The target, a phosphopantetheine-binding protein from Micromonosporaceae (possibly a single domain of it), has this sequence: MIIESPVDTPSVPWHPRYEQVLREHLPDAAATLRGSDSLFDLGLDSFDMVELLVALEAAFGVIFPDETLTADTFATVGSLWAALAELLPTPPDGLADNSPPRADDRSGGR

The starting design is a 67-residue helical minibinder: SPGRRRILRLLRFLKSQVPEEEAEYIEEIMEAAERGEDVDAAIQRLAEENPDAEEFLRRIQARLDAA

Predicted structure:
């Protein structure tokens, strides 16, 4: 049996684009983000939370339901991701076929 | 007034993120908007009446303009 637990790079439970948008709003570049990290402790104030909300909605083409716009949702990196993920129709990498694949109806010209 | 609905949504969210004293200003802005008053005018009035809150109120206006 080949060793199944080589030294791997860390992986995170969220889409890379979520992390990219989040890091654009952080005052410092943390080396590693963890789901339990407090957004406030990472340096986001109340106004930064509003900007982050708007940026995430724009980046993912979603609207957070009003009932999710709470301090608890925006408490940590993980809780915010969980709320965003509920709004996404498919995994970000797109290998799961939750919707029918488009047979790519490119009318012969792109 | 889709713009007013968006502004009210963002103000409600901001209100959930701030201490009670600041939340009271936001609630007053939201009430003015619900009555159909111009949000910028309400913020300006509150800032003139409350010099100690002027910086906070100006930050609200700037964030709403950017959103």
């Amino acid at each position: 049996m080949i060793i199944e637990s080589p030294v791997d790079t860390p992986s995170v439970p969220w889409h890379p684009r979520y992390e990219q948008v989040l890091r654009e709003h952080l005052p410092d570049a943390a080396a590693t983000l963890r789901g339990s990290d407090s957004l406030f402790d990472l340096g986001l104030d109340s106004f930064d939370m509003v900007e982050l909300l708007v940026a995430l909605e724009a980046a993912f083409g979603v609207i957070f339901p009003d009932e999710t716009l709470t301090a608890d949702t925006f408490a940590t990196v993980g809780s915010l991701w969980a709320a965003l993920a509920e709004l996404l129709p498919t995994p970000p990498d797109g290998l799961a076929d939750n919707s029918p694949p488009r047979a790519d109806d490119r009318s012969g010209g792109r | 007034s889709p713009g007013r609905r968006r502004i009210l949504r963002l103000l409600r969210f901001l209100k959930s993120q701030v201490p009670e004293e600041e939340a009271e200003y936001i609630e007053e802005i939201m009430e003015a908007a619900e009555r159909g008053e111009d949000v910028d005018a309400a913020i300006q009035r509150l800032a003139e009446e409350n010099p100690d809150a002027e910086e906070f109120l100006r930050r609200i206006q700037a964030r709403l303009d950017a959103a």

The site is a hydrophobic patch formed by the target's Phe47, Met49, Val50, Leu53, Leu69 and Phe74, bordered by acidic residues. Binder helix 1 lays Leu10, Phe13, Leu14 and Gln17 across it, while its Arg9 forms salt bridges with target Glu57 and Asp66. From binder helix 4, Phe56, Arg59, Ile60 and Arg63 gather around target Phe47.

All structures and outcomes here are computed predictions, and none has been checked by experiment. Each variant makes substitutions in the incumbent, the best binder so far.

## Variant 1: positions 14, 18 and 63

Problem: What follows from changing Leu14 to Trp, Val18 to Leu and Arg63 to His?

Solution: The variant is predicted to bind much more weakly. Trp14 keeps leucine's partners and hydrogen-bonds to the backbone of target Ser46, which Leu18 also contacts. However, His63 trades the salt bridge with target Glu51 for a hydrogen bond, Phe13 loses target Leu53, and Gln17 loses target Ser46. This comparison cannot separate the substitutions' effects.

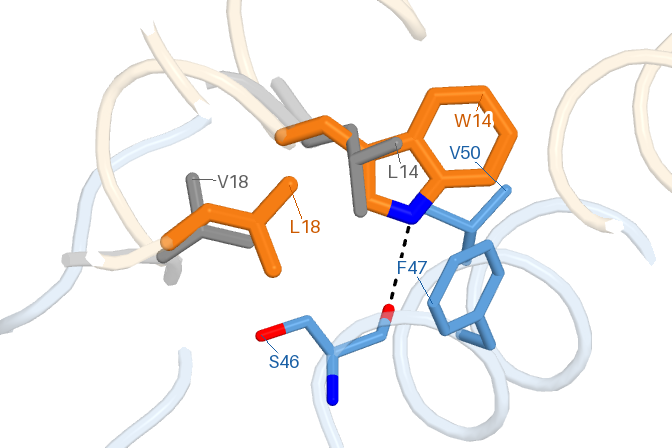
Leu14 to Trp and Val18 to Leu, with old side chains gray, new ones orange, and target Ser46, Phe47 and Val50 blue. Dashes in these pictures mark polar contacts in a single prediction; the text goes by what most predictions agree on, which may be fewer bonds.

## Variant 2: position 10

Problem: How does the design respond to changing Leu10 to Tyr in helix 1?

Solution: It scores far below the incumbent. Leucine rests against target Val50, and tyrosine reaches target Val54 as well. The added contact does not explain the drop, though a large ring with a polar hydroxyl may fit this aliphatic surface poorly.

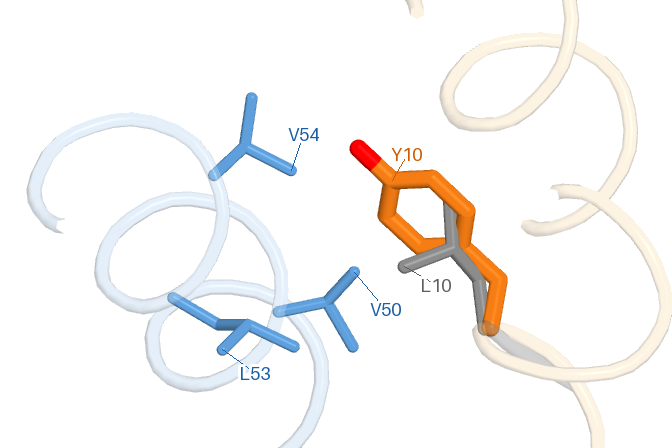
Leu10 to Tyr beside target Val50, Leu53 and Val54.

## Variant 3: position 10

Problem: What about Leu10 to Ile, an isomer of the original residue?

Solution: This is predicted to impair binding. Isoleucine only grazes target Val50, where leucine nestles. Branching closer to the backbone probably shortens its useful reach, so shape seems to matter even at equal size.

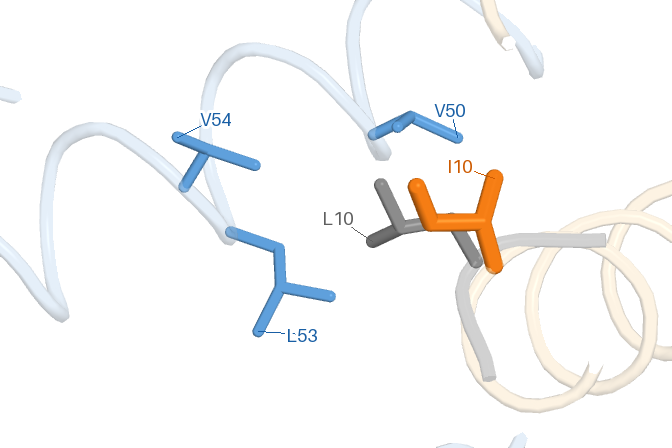
Leu10 to Ile near target Val50, Leu53 and Val54.

## Variant 4: position 13

Problem: Changing Phe13 to Tyr adds a hydroxyl group. What is the effect?

Solution: It is predicted to be strongly deleterious. Phe13 sits among target Met49, Val50, Leu53, Leu69 and Phe74, whereas the variant cannot be placed reliably. Burying a hydroxyl among nonpolar groups is a plausible cost.

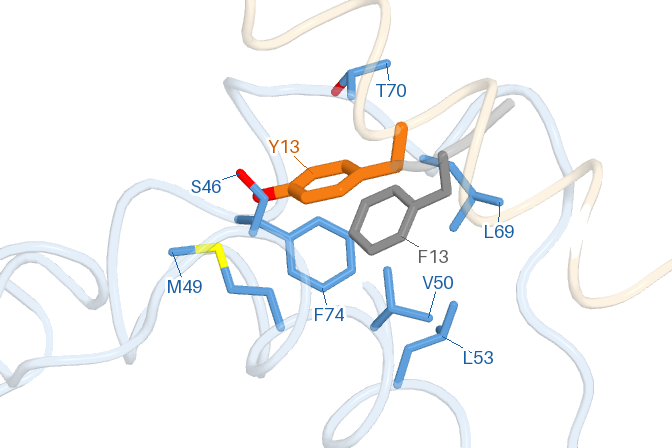
Phe13 to Tyr amid target Met49, Val50, Leu53, Leu69 and Phe74.

## Variant 5: position 13

Problem: How does Phe13 to Met, a flexible hydrophobic replacement, compare?

Solution: Predicted binding is much weaker. Methionine retains target Val50, Leu53 and Leu69 but misses target Met49 and Phe74, suggesting that it underfills the pocket. Arg9 also loses target Asp66 and Leu69. New contacts from binder Ser16 and Gln17 do not compensate.

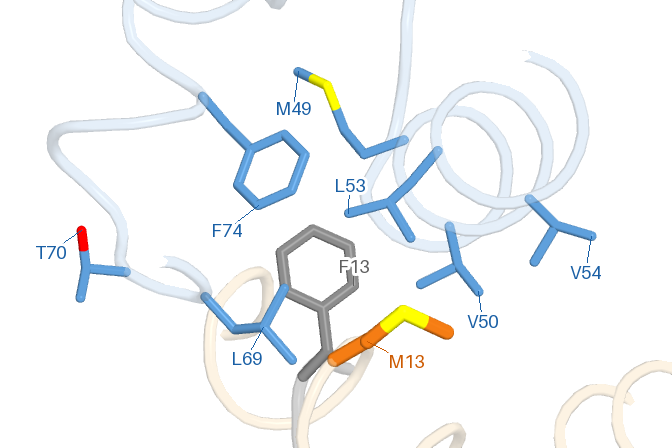
Phe13 to Met with target Met49, Val50, Leu53, Leu69 and Phe74.

## Variant 6: position 18

Problem: What does Val18 to Leu, in the loop after helix 1, do alone?

Solution: It is predicted to destabilize the complex greatly. Valine merely brushes target Ser46, while leucine settles against it, which leaves the loss unexplained. This substitution could therefore account for much of the result in variant 1.

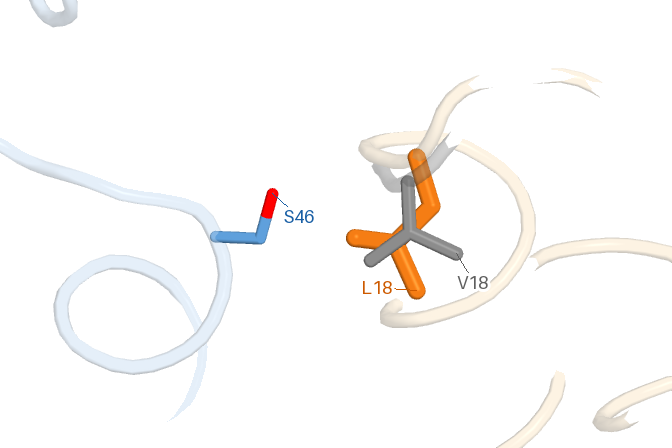
Val18 to Leu next to target Ser46.

## Variant 7: positions 9, 13 and 63

Problem: Where does a variant changing Arg9 to Asn, Phe13 to Leu and Arg63 to Ala stand?

Solution: It scores far below the incumbent. Asn9 hydrogen-bonds to target Asp66, but the original salt bridges to target Glu51, Glu57 and Asp66 disappear, although binder Arg6 picks up target Glu57. Leu13 gains target Thr70 while losing target Val50 and Leu53. Lost charge pairing and altered packing may both contribute.

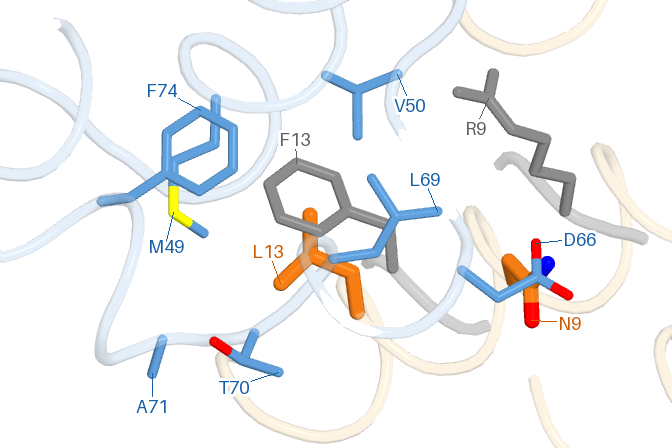
Phe13 to Leu and Arg9 to Asn with target Met49, Val50, Asp66, Leu69 and Phe74.

## Variant 8: positions 13, 17 and 60

Problem: What happens on changing Phe13 to Trp, Gln17 to Ser and Ile60 to Met?

Solution: The set is predicted to impair binding severely. The original residues meet the target's pocket, its Ser46 and its Phe47, respectively, but the new arrangement is too uncertain to interpret. Tryptophan may be too bulky, though its effect is not isolated.

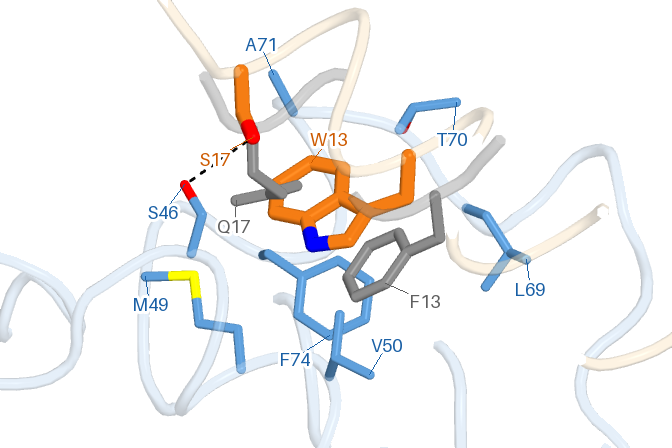
Phe13 to Trp and Gln17 to Ser near target Ser46, Met49, Val50, Leu69 and Phe74.

## Variant 9: positions 6, 9 and 13

Problem: How do Arg6 to Val, Arg9 to Tyr and Phe13 to Thr fare together?

Solution: The variant is predicted to bind far more weakly, and no dependable placement emerges. Arg6 only skims target Val54, so removing the charge of Arg9 and the ring of Phe13 is the likelier explanation.

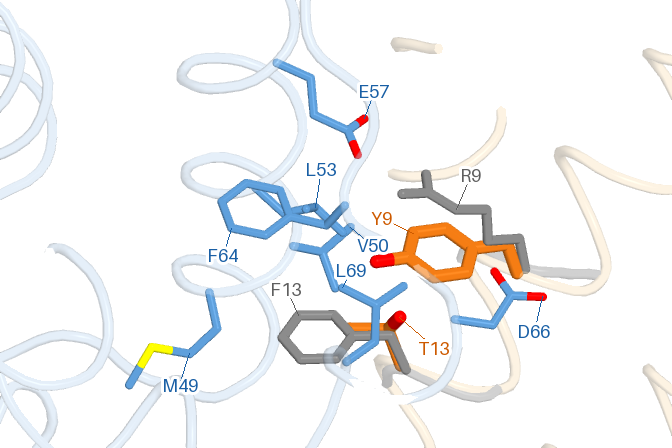
Arg9 to Tyr and Phe13 to Thr, overlaid on the incumbent's pose, with target Met49, Leu53, Glu57, Asp66 and Leu69.

## Variant 10: position 9

Problem: What is the effect of Arg9 to Tyr by itself?

Solution: It too scores far below the incumbent, with an uncertain binding mode. Arginine bridges target Glu57 and Asp66, hydrogen-bonds to the backbone of target Phe64 and lies against target Leu69. A neutral ring presumably cannot reproduce that network.

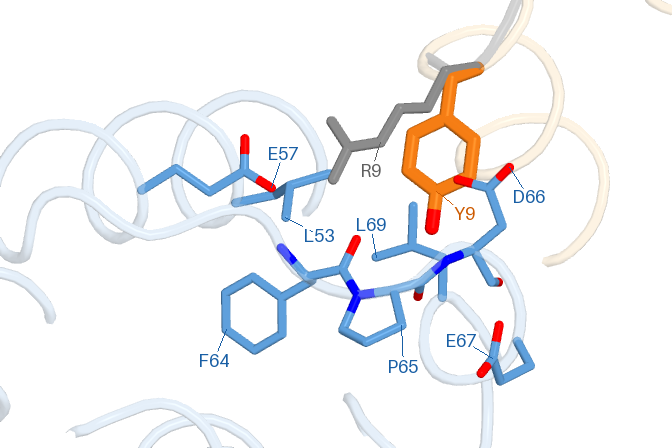
Arg9 to Tyr, overlaid on the incumbent's pose, with target Glu57, Phe64, Asp66 and Leu69.

## Variant 11: position 17

Problem: What comes of changing Gln17 to Leu at the end of helix 1?

Solution: The variant is predicted to bind more tightly and becomes the incumbent. Leucine keeps the packing against target Ser46 and Met49 and adds target Ala71. The hydrogen bond to target Ser46 survives because it uses the binder's backbone. Elsewhere, Phe13 gains target Thr70 and Arg63 pairs with target Asp48. A nonpolar side chain seems to suit this edge of the patch.

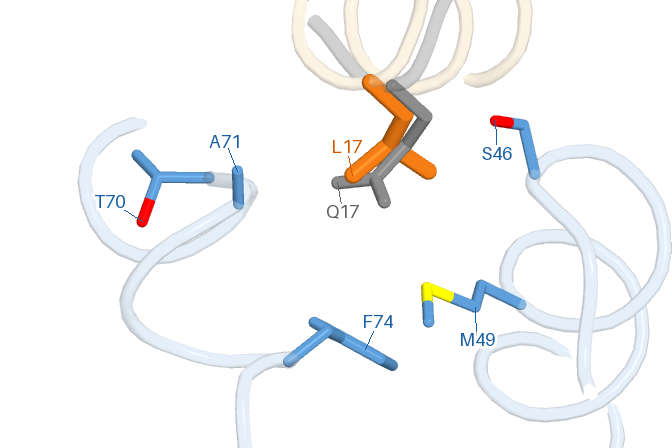
Gln17 to Leu beside target Ser46, Met49 and Ala71.

## Variant 12: positions 10, 14 and 59

Problem: With Leu17 in place, what do Leu10 to Phe, Leu14 to Phe and Arg59 to Ser do?

Solution: Together they are predicted to be strongly deleterious. The rings keep the leucines' partners, and Phe10 adds target Leu53. Yet Ser59 lacks the salt bridge to target Asp45, Leu17 loses its hydrogen bond, and Arg63 loses target Asp48. Crowding, lost charge or both could be responsible.

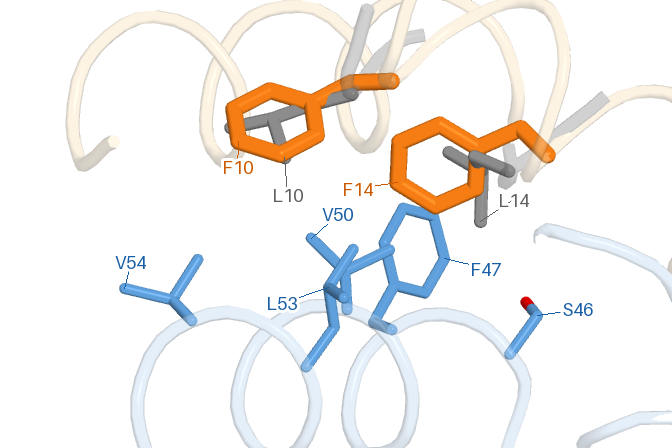
Leu14 to Phe and Leu10 to Phe against target Ser46, Phe47, Val50, Leu53 and Val54.

## Variant 13: position 12

Problem: How does changing Arg12 to Lys in helix 1 affect the design?

Solution: It is predicted to be roughly neutral, and the incumbent stays. In the incumbent, Arg12 forms a salt bridge with target Asp66, while lysine makes no lasting contact. That bridge appears dispensable, perhaps because Arg9 already engages the same acid.

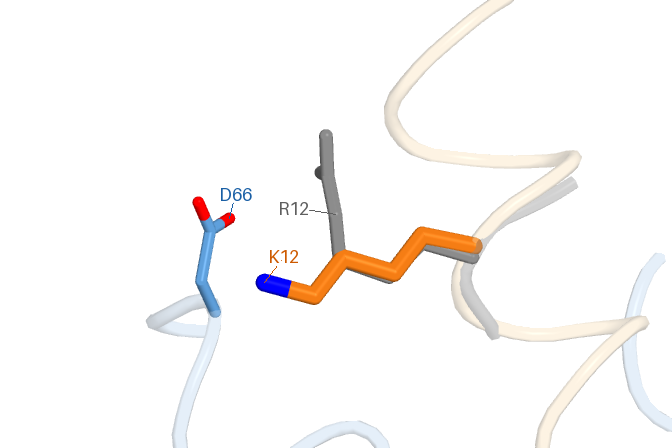
Arg12 to Lys near target Asp66.

## Variant 14: positions 12, 33 and 65

Problem: What if Arg12 to Lys comes with Ala33 to Val and Asp65 to Ala?

Solution: The combination is predicted to improve binding, and all three substitutions pass into the new incumbent. Lys12 again gives up target Asp66, and binder positions 33 (helix 2) and 65 (helix 4) make no persistent target contact before or after. Since Lys12 alone is neutral, the other substitutions probably contribute, but the contacts do not show how.

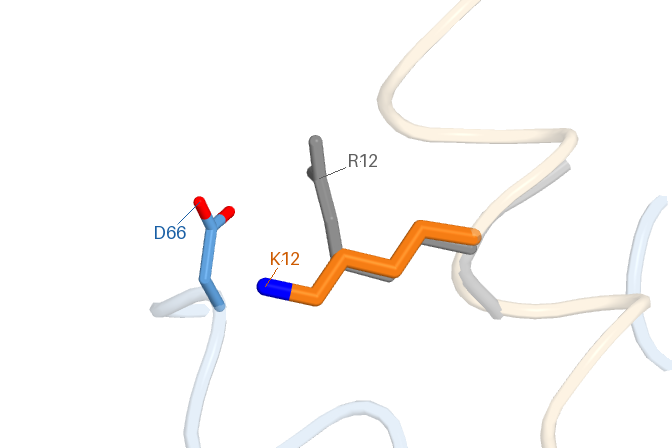
Arg12 to Lys in this variant, with target Asp66.

## Variant 15: positions 10, 48 and 61

Problem: How does this incumbent respond to Leu10 to Tyr, Glu48 to Arg and Gln61 to Arg?

Solution: Predicted binding becomes much weaker. Leu10 now lies against target Val50 and Val54, and tyrosine keeps only the former. Neither new arginine, in helices 3 and 4, holds onto the target, although Arg63 gains a hydrogen bond to the backbone of target Phe47. Variant 2 makes tyrosine the main suspect.

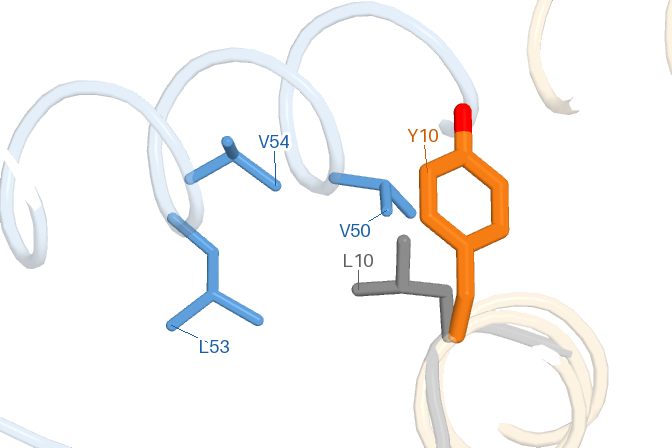
Leu10 to Tyr with target Val50, Leu53 and Val54.

## Variant 16: positions 10, 13 and 32

Problem: What results from combining Leu10 to Tyr, Phe13 to Leu and Ala32 to Val?

Solution: They are predicted to destabilize the complex markedly. Tyr10 keeps target Val50 and Val54, but Leu13 loses target Met49 and Thr70, and Leu17 no longer hydrogen-bonds to target Ser46. Val32 in helix 2 makes no sustained contact, so the helix 1 substitutions are the likelier causes.

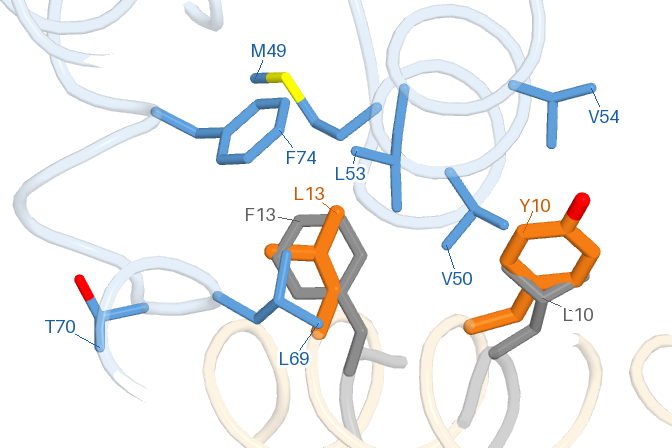
Phe13 to Leu and Leu10 to Tyr among target Met49, Val50, Val54, Leu69 and Thr70.

## Variant 17: positions 13, 47 and 54

Problem: How does the binder fare with Phe13 to Leu, Ala47 to Ile and Glu54 to Ala?

Solution: It scores below the incumbent. Leu13 again misses target Met49 and Thr70, while binder Ile47 and Ala54 have no steady partners on the target. Lys12 now leans on target Asp66 and Leu69, and Ser16 on target Thr70, which may partly offset a less well filled pocket.

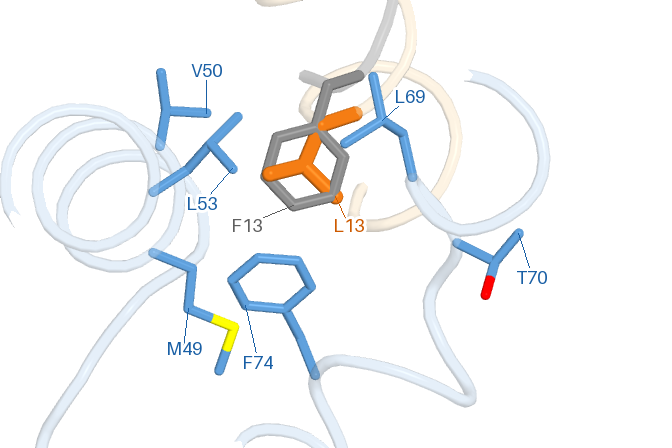
Phe13 to Leu with target Met49, Val50, Leu53, Leu69, Thr70 and Phe74.

## Variant 18: positions 14, 17 and 59

Problem: What is the joint effect of Leu14 to Phe, Leu17 to Ile and Arg59 to Glu?

Solution: The variant is predicted to bind far more weakly. Phe14 loses its packing against target Ser46, Ile17 lacks the backbone hydrogen bond, and Leu10 comes away from target Val50 and Val54. Glu59 replaces the salt bridge to target Asp45 with a possible repulsion. Their separate shares are unknown.

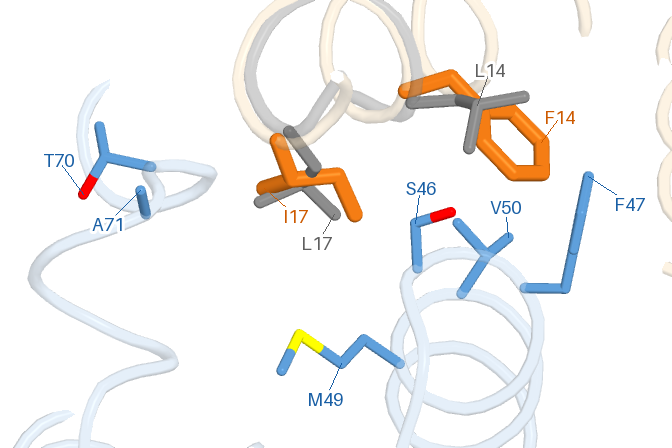
Leu17 to Ile and Leu14 to Phe beside target Ser46, Phe47, Met49, Val50 and Ala71.

## Variant 19: position 10

Problem: What does Leu10 to Tyr do alone in the current incumbent?

Solution: It is predicted to impair binding sharply. Tyrosine keeps target Val54 but exchanges target Val50 for target Leu53. Its contacts vary between backgrounds while the penalty persists, suggesting a poor fit at this position.

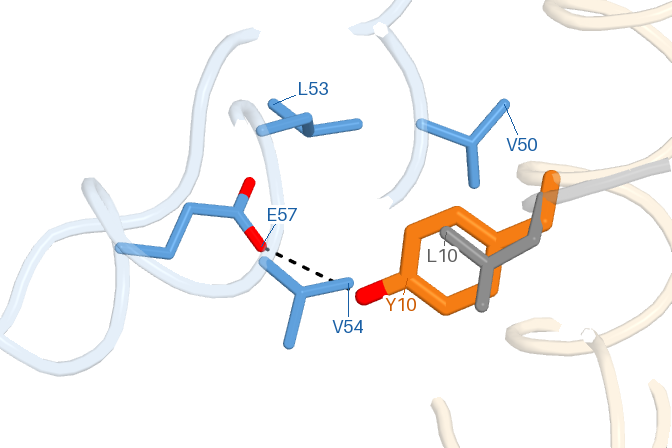
Leu10 to Tyr near target Val50, Leu53, Val54 and Glu57.

## The resulting design

The best design is variant 14, which carries Arg12 to Lys, Gln17 to Leu, Ala33 to Val and Asp65 to Ala. It scores far above the starting design, and its interface is predicted with confidence.

Its sequence is: SPGRRRILRLLKFLKSLVPEEEAEYIEEIMEAVERGEDVDAAIQRLAEENPDAEEFLRRIQARLAAA

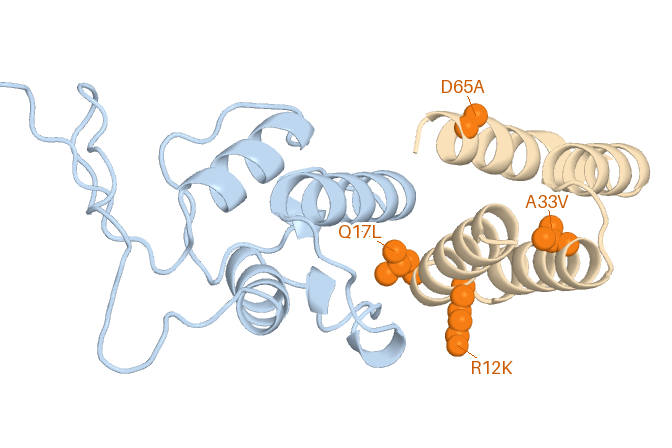
The final complex, with the target pale blue, the binder pale orange and side chains that differ from the start as orange spheres.

The predictions favor a binder whose helix 1 matches the hydrophobic patch closely in shape. Phe13 fills the central pocket, Leu10 covers target Val50 and Val54, and Leu14 meets target Ser46, Phe47 and Val50. At binder position 17, leucine is preferred to glutamine, extending the packing to target Ala71. Phe56 and Ile60 supply nonpolar surface for target Phe47, though neither is tested alone.

Around the patch, the predictions favor arginines facing the target's acids. The evidence is clearest for Arg9, which pairs with target Glu57 and Asp66. Arg59 pairs with target Asp45 and Arg63 with target Asp48 and Glu51, but their importance is inferred from combined substitutions. The changes to avoid are replacing Phe13, putting tyrosine or isoleucine at binder position 10, enlarging Val18 to leucine, and removing the positive charge from these arginines.